The target is the NIF system FeS cluster assembly NifU N-terminal domain-containing protein from Bacillales, possibly just one domain of it.

Target sequence: MYNAIISEHFMSPRNIGELEMPDERIKIGNPICGDTIHVGIELKDDLIFDIKYKAYGCAASIATASIFSEYVKGKTLQQIRDTPLADKETMLGELEPNQMHCYEILLELFHSLCLVKAV

Starting minibinder sequence: QSFWDSFSEEDRELFPDLQGPDPQVSKKYRAAKAAGDEAEVERLKRKLRALGSKHPDLRDIFENFFAQ

All structures here are predicted, and every gain or loss in binding is a computer model's judgment of those structures, not a measurement.

## Design 1: position 30

What happens when we change the binder's arginine 30 to tyrosine? Predicted binding is reduced. From helix 2, Arg30 forms a salt bridge with the target's Glu8 and a hydrogen bond with its Ser12. With tyrosine, the model cannot place the binder reliably, plausibly because the positive charge that suits Glu8 is gone. The starting design remains the parent sequence, the best so far and the basis for the next change.

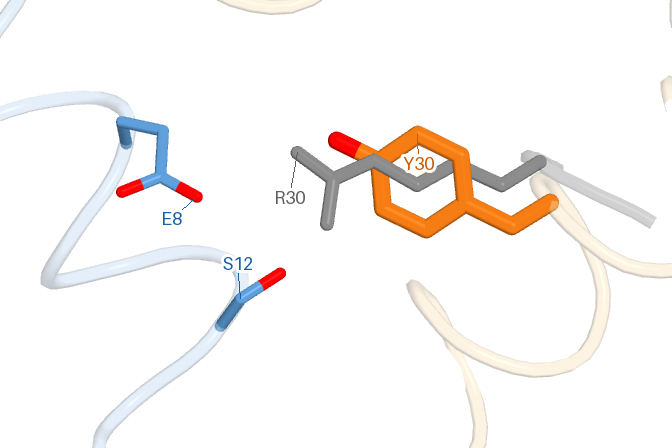
Arginine 30 to tyrosine beside target Glu8 and Ser12, with the old side chain gray, the new one orange and target residues blue. Dashes in these pictures mark polar contacts in a single prediction; some don't hold up in repeat predictions, and the text doesn't count them.

## Design 2: position 18

Does changing leucine 18 to isoleucine, in the binder's helix 1, make a difference? Predicted binding is essentially unchanged. Leu18 has no consistent partner, whereas isoleucine rests against target Lys54, and binder Phe15 now meets target Phe10. Added contacts need not bring an advantage, and the parent sequence keeps leucine.

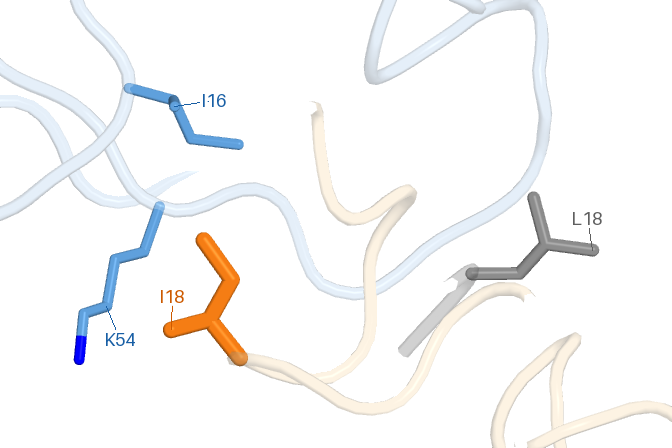
Leucine 18 to isoleucine near target Ile16 and Lys54, with the old binder laid onto the new pose.

## Design 3: positions 1, 26 and 64

What if we change glutamine 1 to methionine, serine 26 to phenylalanine and asparagine 64 to arginine? The design underperforms in silico and is set aside.

Binder Gln1 only grazes target Tyr56, but the other positions are well engaged. Ser26, in helix 2, lies against target Met11 and hydrogen-bonds to its backbone and to target Ser12. Asn64, in helix 4, hydrogen-bonds to the target's Tyr2 backbone and Ser7. Bulky replacements may disrupt these close polar contacts, though the new arrangement is uncertain and no single change can be blamed.

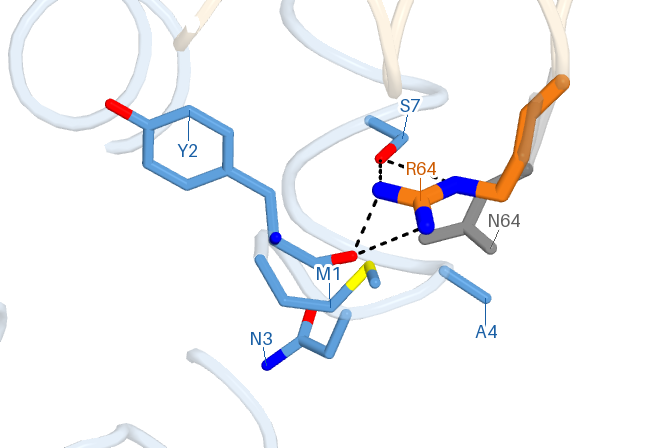
Asparagine 64 to arginine near target Met1, Tyr2, Asn3, Ala4 and Ser7.

## Design 4: positions 31, 34 and 64

How does the binder respond to changing alanine 31 to lysine, alanine 34 to aspartate and asparagine 64 to glutamate? It scores about level with the parent sequence, which stays in place. Positions 31 and 34, in helix 2, engage the target neither before nor after. Glu64 trades asparagine's hydrogen bonds for packing against target Asn3, Ala4 and Ser7, while binder Arg30 loses its bond to target Ser12. The new packing may offset these losses.

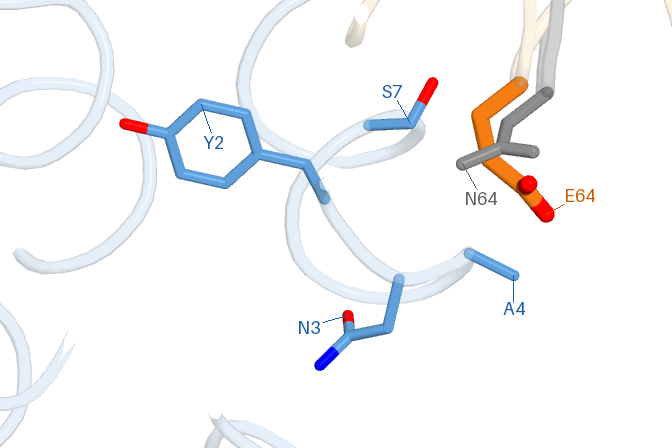
Asparagine 64 to glutamate beside target Tyr2, Asn3, Ala4 and Ser7.

## Design 5: position 3

Changing phenylalanine 3 to tyrosine adds just a hydroxyl, so what would you expect? The result is inferior by the score. Phe3, in the binder's opening loop, nestles against target Phe10, Gly57, Cys58 and Ile62, while the tyrosine version has no dependable predicted complex. A hydroxyl may be costly to bury on this largely nonpolar patch. Phenylalanine stays.

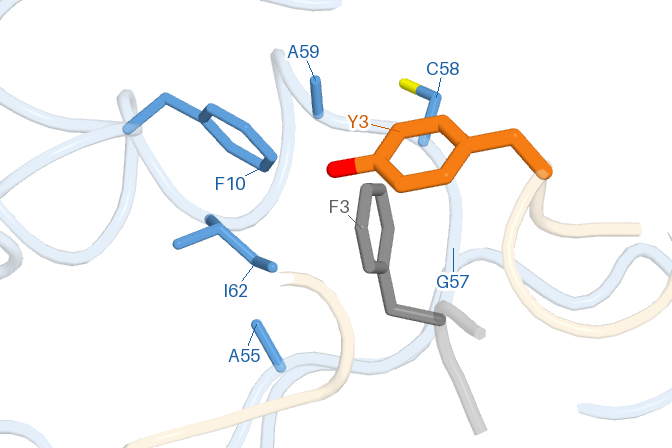
Phenylalanine 3 to tyrosine, laid onto the earlier pose, near target Phe10, Gly57, Cys58 and Ile62.

## Design 6: position 57

What does reversing a charge in helix 4 do, by changing aspartate 57 to arginine? It reduces predicted binding, and the change is dropped. Asp57 only brushes target Tyr2, yet with arginine the binder's position becomes uncertain. So faint a contact does not explain the result.

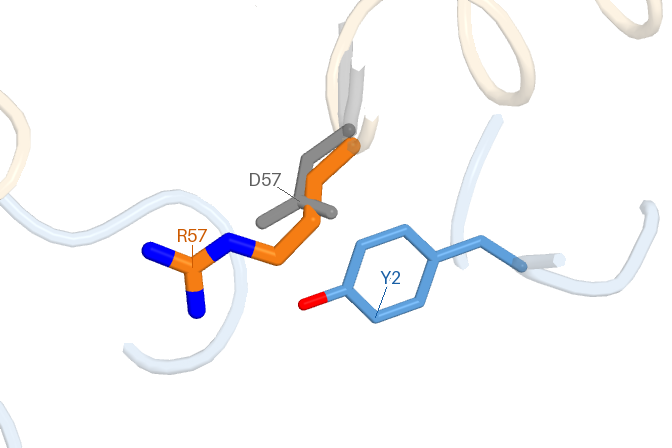
Aspartate 57 to arginine beside target Tyr2.

## Design 7: positions 3, 61 and 65

Suppose we change phenylalanine 3 to tyrosine, isoleucine 61 to tryptophan and phenylalanine 65 to isoleucine: what follows? The parent sequence outperforms this design in silico and is retained. On helix 4, Ile61 fits among target Tyr2, Ser7, Phe10 and Met11, and binder Phe65 also leans on that methionine. Tryptophan may be too large here, but there is no trustworthy structure to check, and the tyrosine change is already unfavorable alone.

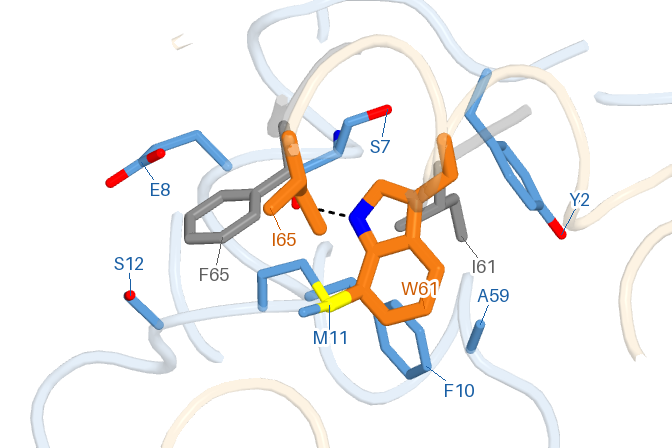
Isoleucine 61 to tryptophan and phenylalanine 65 to isoleucine near target Tyr2, Ser7, Phe10 and Met11.

## Design 8: positions 62, 64 and 68

What about changing phenylalanine 62 to leucine, asparagine 64 to tyrosine and glutamine 68 to arginine? Predicted binding is reduced, so none is kept. In the parent sequence, Phe62 presses on target Met11, Asn64 bonds to target Tyr2 and Ser7, and the terminal Gln68 skims target Ala4 and Glu8. The variant does not dock convincingly. Less cover for the methionine or lost hydrogen bonds could each contribute.

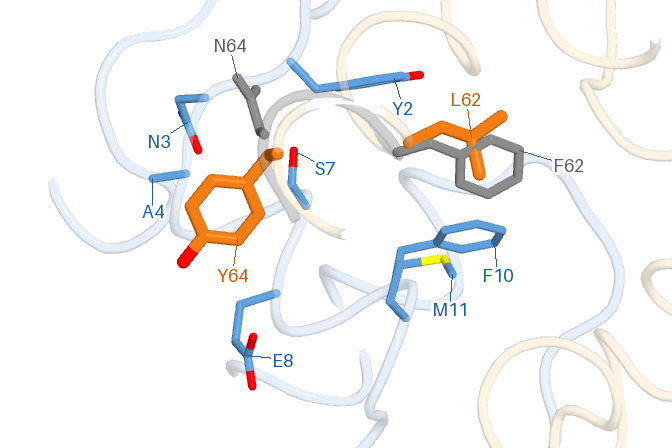
Asparagine 64 to tyrosine and phenylalanine 62 to leucine near target Tyr2, Ser7 and Met11.

## Design 9: position 26

How does changing serine 26 to glutamate fare on its own? It underperforms in silico, and serine stays. The small serine can hydrogen-bond to the target's Met11 backbone and Ser12, whereas glutamate leaves the model unsure where the binder sits. Glutamate is longer and its charged side chain cannot donate a hydrogen bond, which suggests that this site prefers a compact hydroxyl.

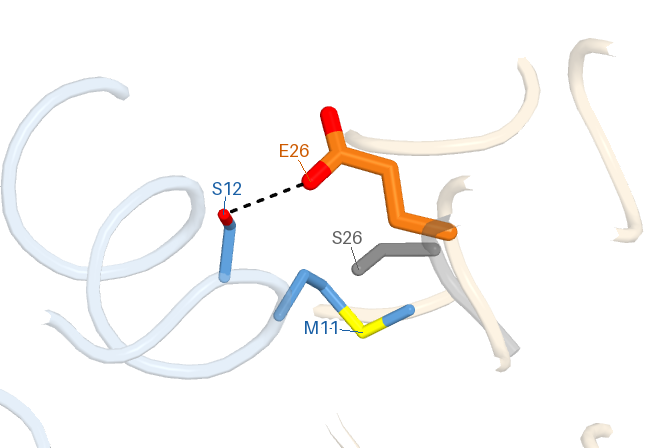
Serine 26 to glutamate beside target Met11 and Ser12.

## Design 10: positions 9, 23 and 44

What comes of changing glutamate 9 to aspartate, proline 23 to phenylalanine and leucine 44 to isoleucine? The score is much the same, and the parent sequence stands. Binder positions 9 and 44, in helices 1 and 3, have no lasting target contact either way. In a loop, Pro23 touches target Pro13, and phenylalanine extends that contact to target Met11 without evident benefit to the design.

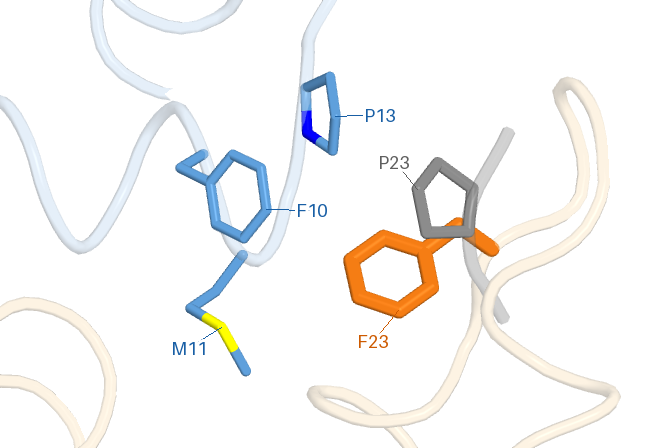
Proline 23 to phenylalanine near target Phe10, Met11 and Pro13.

## Design 11: positions 3, 22 and 26

And if we change phenylalanine 3 to isoleucine, aspartate 22 to glutamate and serine 26 to tyrosine? This design is inferior by the score and is discarded. Its placement is unreliable, so we can reason only from the old contacts. Binder Asp22, in a loop, hardly reaches target Ile16. Likelier causes are the loss of the ring beside target Phe10 and Ile62, or crowding where serine meets target Met11.

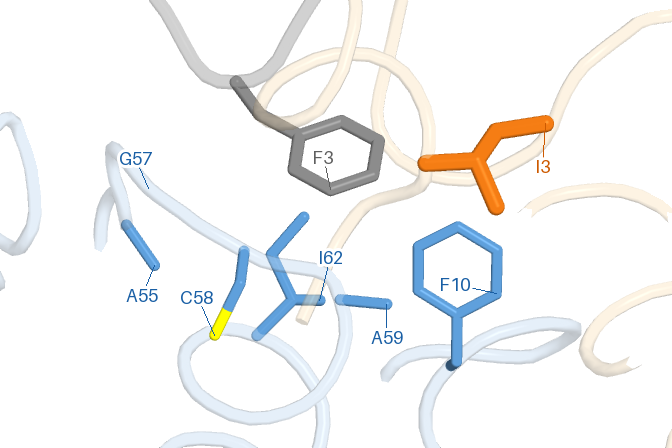
Phenylalanine 3 to isoleucine, laid onto the earlier pose, near target Phe10, Gly57, Cys58 and Ile62.

## Design 12: position 59

Does it matter if we change arginine 59 to alanine? Predicted binding is about unchanged. Although much of the binder's helix 4 meets the target, neither side chain here does so steadily, which probably explains the indifference. The parent sequence keeps arginine.

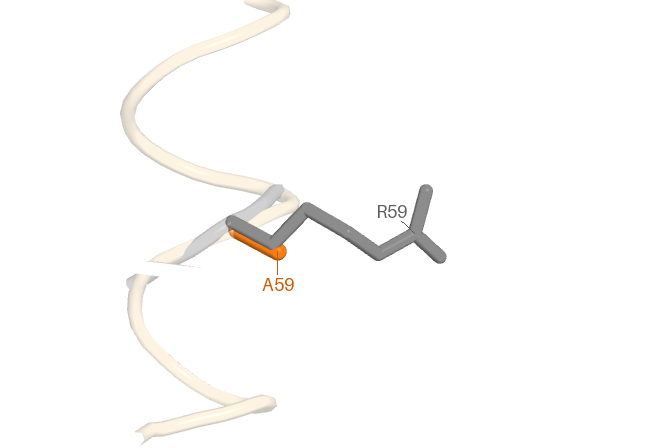
Arginine 59 to alanine, with no target residue close enough to draw.

## Design 13: position 64

What would you predict for changing asparagine 64 to threonine? It outperforms the parent sequence in silico. Threonine keeps the hydrogen bond to the target's Tyr2 backbone and packs against its Ala4 and Ser7, giving up asparagine's bond to that serine. Elsewhere, binder Trp4 gains contact with target Ile62, and the backbone of binder Phe65 bonds to target Ser7.

A hydroxyl and a methyl on one short side chain seem to suit a site offering both a backbone partner and a small packing surface. Thr64 joins the parent sequence.

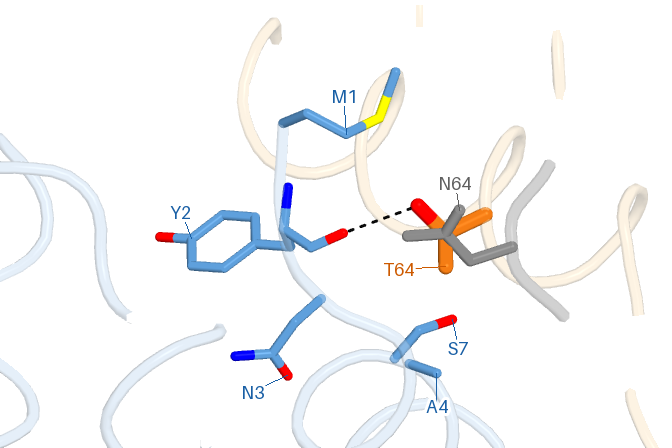
Asparagine 64 to threonine near target Met1, Tyr2, Asn3, Ala4 and Ser7.

## Design 14: positions 3, 19 and 64

Where do we land by changing phenylalanine 3 to isoleucine, glutamine 19 to phenylalanine and threonine 64 to glutamate? Predicted binding is reduced, and the parent sequence holds.

Phe3, which now lies on target Gly57 and Cys58, gives way to an isoleucine touching target Phe10, Gly57 and Ile62. Position 19, in helix 1, loses its contact with target Lys54, and binder Trp4 leaves target Ile62. Glu64 meets target Asn3, Ala4 and Ser7 but lacks the bond to the target's Tyr2 backbone. Any of these shifts could matter.

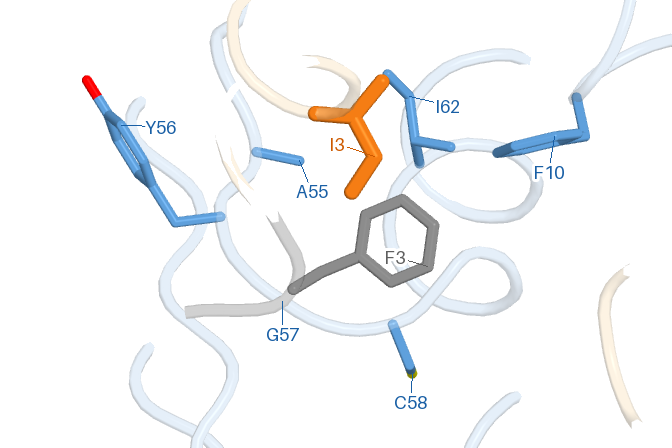
Phenylalanine 3 to isoleucine near target Phe10, Gly57, Cys58 and Ile62, with the old binder laid onto the new pose.

## Design 15: positions 2, 3 and 64

How about changing serine 2 to tryptophan, phenylalanine 3 to methionine and threonine 64 to histidine? The design is far inferior by the score and goes no further. Binder Ser2 only just reaches target Tyr56, but the other changes remove the ring lying on target Gly57 and Cys58 and the threonine bonded to target Tyr2. No credible complex emerges. Disturbing both ends of the binder may be responsible, though the effects cannot be separated.

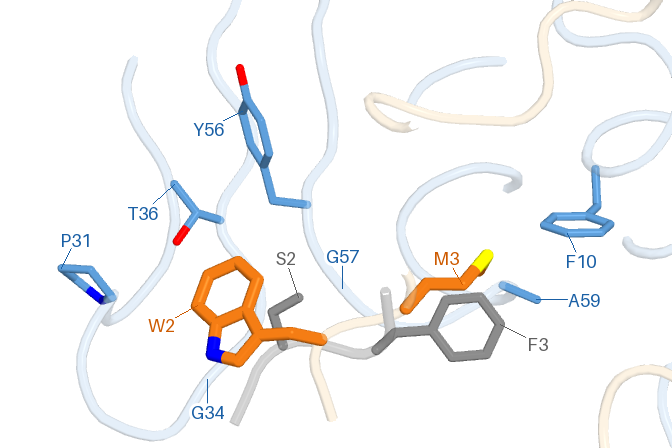
Phenylalanine 3 to methionine and serine 2 to tryptophan near target Phe10, Tyr56, Gly57 and Ala59.

## Design 16: positions 21, 23 and 26

What happens on changing proline 21 to asparagine, proline 23 to asparagine and serine 26 to threonine? Predicted binding is improved, and all three enter the parent sequence.

In the binder's loop, Pro21 rests on target Phe10, and Pro23 grazes target Met11 and Pro13. Asn21 instead lies against target Ile16 and bonds to its backbone, while Asn23 bonds to the backbone of target Met11. Thr26 retains serine's packing and backbone bond at that methionine but not the bond to target Ser12. Unlike proline, asparagine can donate hydrogen bonds, which may suit this exposed backbone, but the credit belongs to the set.

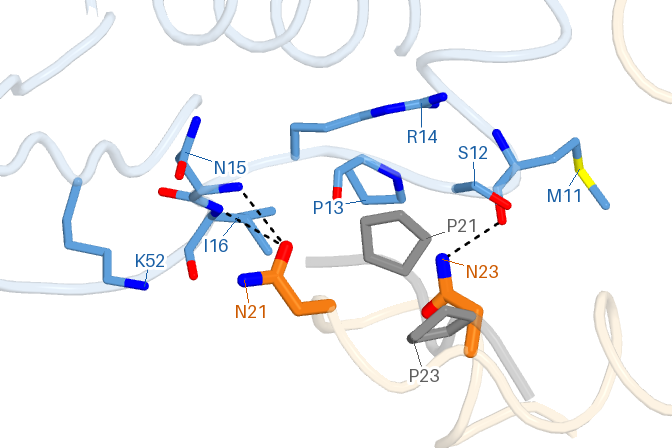
Prolines 21 and 23 to asparagine near target Met11, Pro13 and Ile16, with the old binder laid onto the new pose.

## Design 17: position 3

What is the effect of changing phenylalanine 3 to leucine? The two versions perform about equally in silico, and phenylalanine is retained. Here Phe3 contacts target Phe10, Gly57, Cys58, Ala59 and Ile62, with a bond between its backbone and that of target Ala55. Leucine still packs against target Phe10 and Ala59, and its backbone bond goes to target Gly57. Binder Leu18 gains contact with target Phe10 as binder Trp4 loses it. An aromatic ring therefore seems dispensable in this setting.

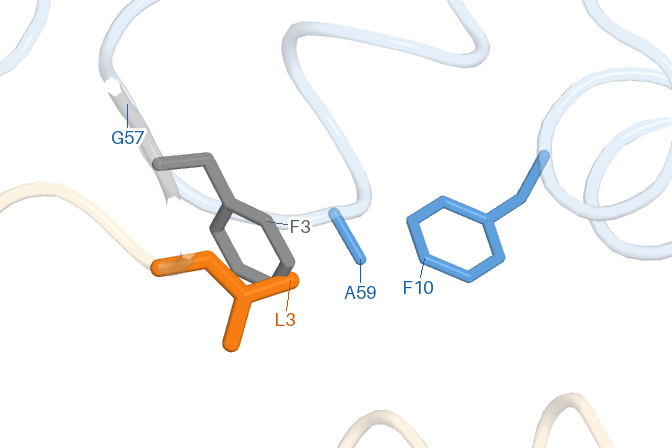
Phenylalanine 3 to leucine near target Phe10, Gly57 and Ala59, with the old binder laid onto the new pose.

## Design 18: position 16

What do you expect from changing proline 16 to glutamate, in helix 1? It is far superior by the score and becomes the parent sequence. Neither residue holds a steady contact with the target, so direct interactions do not explain the gain.

Elsewhere, binder Gln19 acquires a hydrogen bond to the backbone of target Phe10. Binder Phe3 and Trp4 settle on target Tyr56 in place of binder Ser2, and Phe3 leaves target Phe10 and Cys58. Proline restricts the backbone and lacks the amide hydrogen that helices use, so replacing it may let helix 1 seat itself differently. The added charge could also contribute.

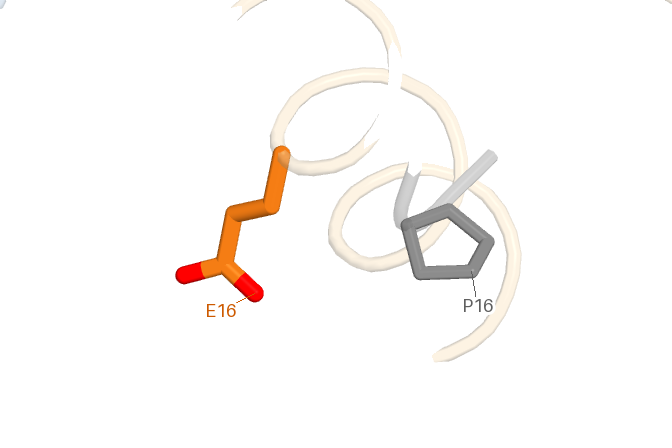
Proline 16 to glutamate, with the old binder laid onto the new pose and no target residue close enough to draw.

## Design 19: positions 18, 19 and 30

What follows from changing leucine 18 to tyrosine, glutamine 19 to tryptophan and arginine 30 to histidine? Predicted binding is greatly reduced, and the changes are dropped.

Tyr18 loses leucine's contact with target Met11, and His30 keeps neither the salt bridge to target Glu8 nor the bond to target Ser12. Trp19 preserves the packing and backbone bond at target Phe10 but exchanges target Ile16 for Pro13. Binder Phe3 shifts from target Tyr56 to Cys58, and target Met11 loses its bond with binder Asn23 and its packing with binder Thr26. The missing salt bridge and the looser hold on the methionine are both plausible causes.

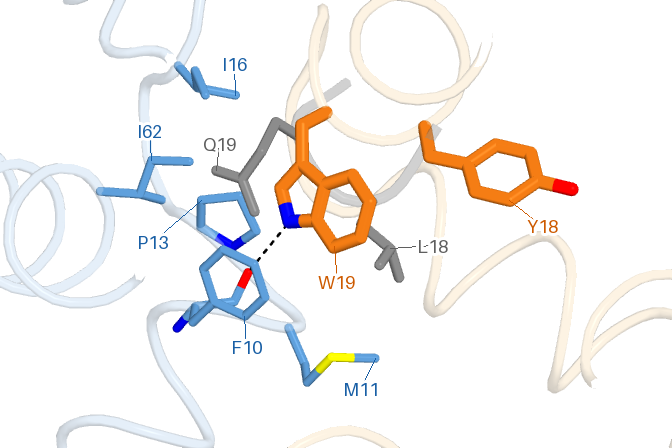
Glutamine 19 to tryptophan and leucine 18 to tyrosine near target Phe10, Met11, Pro13, Ile16 and Ile62.

## What the target wants

Design 18 is the best overall, with a confidently modelled interface and predicted binding far better than at the start. It changes proline 16 to glutamate, prolines 21 and 23 to asparagine, and both serine 26 and asparagine 64 to threonine.

Final sequence: QSFWDSFSEEDRELFEDLQGNDNQVTKKYRAAKAAGDEAEVERLKRKLRALGSKHPDLRDIFETFFAQ

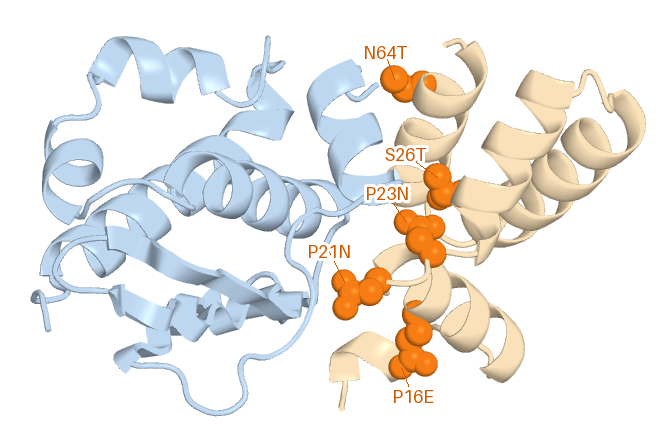
The whole final complex, with the target pale blue, the binder pale orange and side chains that differ from the start as orange spheres.

The predictions favor nonpolar cover for the target's Phe10 and Met11, supplied by binder Phe15, Leu18, Leu58, Phe62, Phe65 and the central Ile61. Binder Phe3 and Trp4 extend the interface to target Tyr56. At binder position 3, leucine is tolerated where it is tested, while tyrosine is disfavored.

Around this core, they favor polar side chains that reach the target's backbone: binder Gln19 to target Phe10, binder Asn23 and Thr26 to target Met11, and binder Thr64 to target Tyr2. They also favor keeping binder Arg30 opposite target Glu8, keeping binder Asp57, which ends up bonded to the backbone of target Ala59, and having glutamate instead of proline at binder position 16.

They argue against reversing the binder's charge at position 57, replacing its Arg30 with tyrosine, or putting glutamate at position 26. Bulky residues at binder positions 26, 61 and 64 also look best avoided, although that evidence comes only from designs with several changes at once.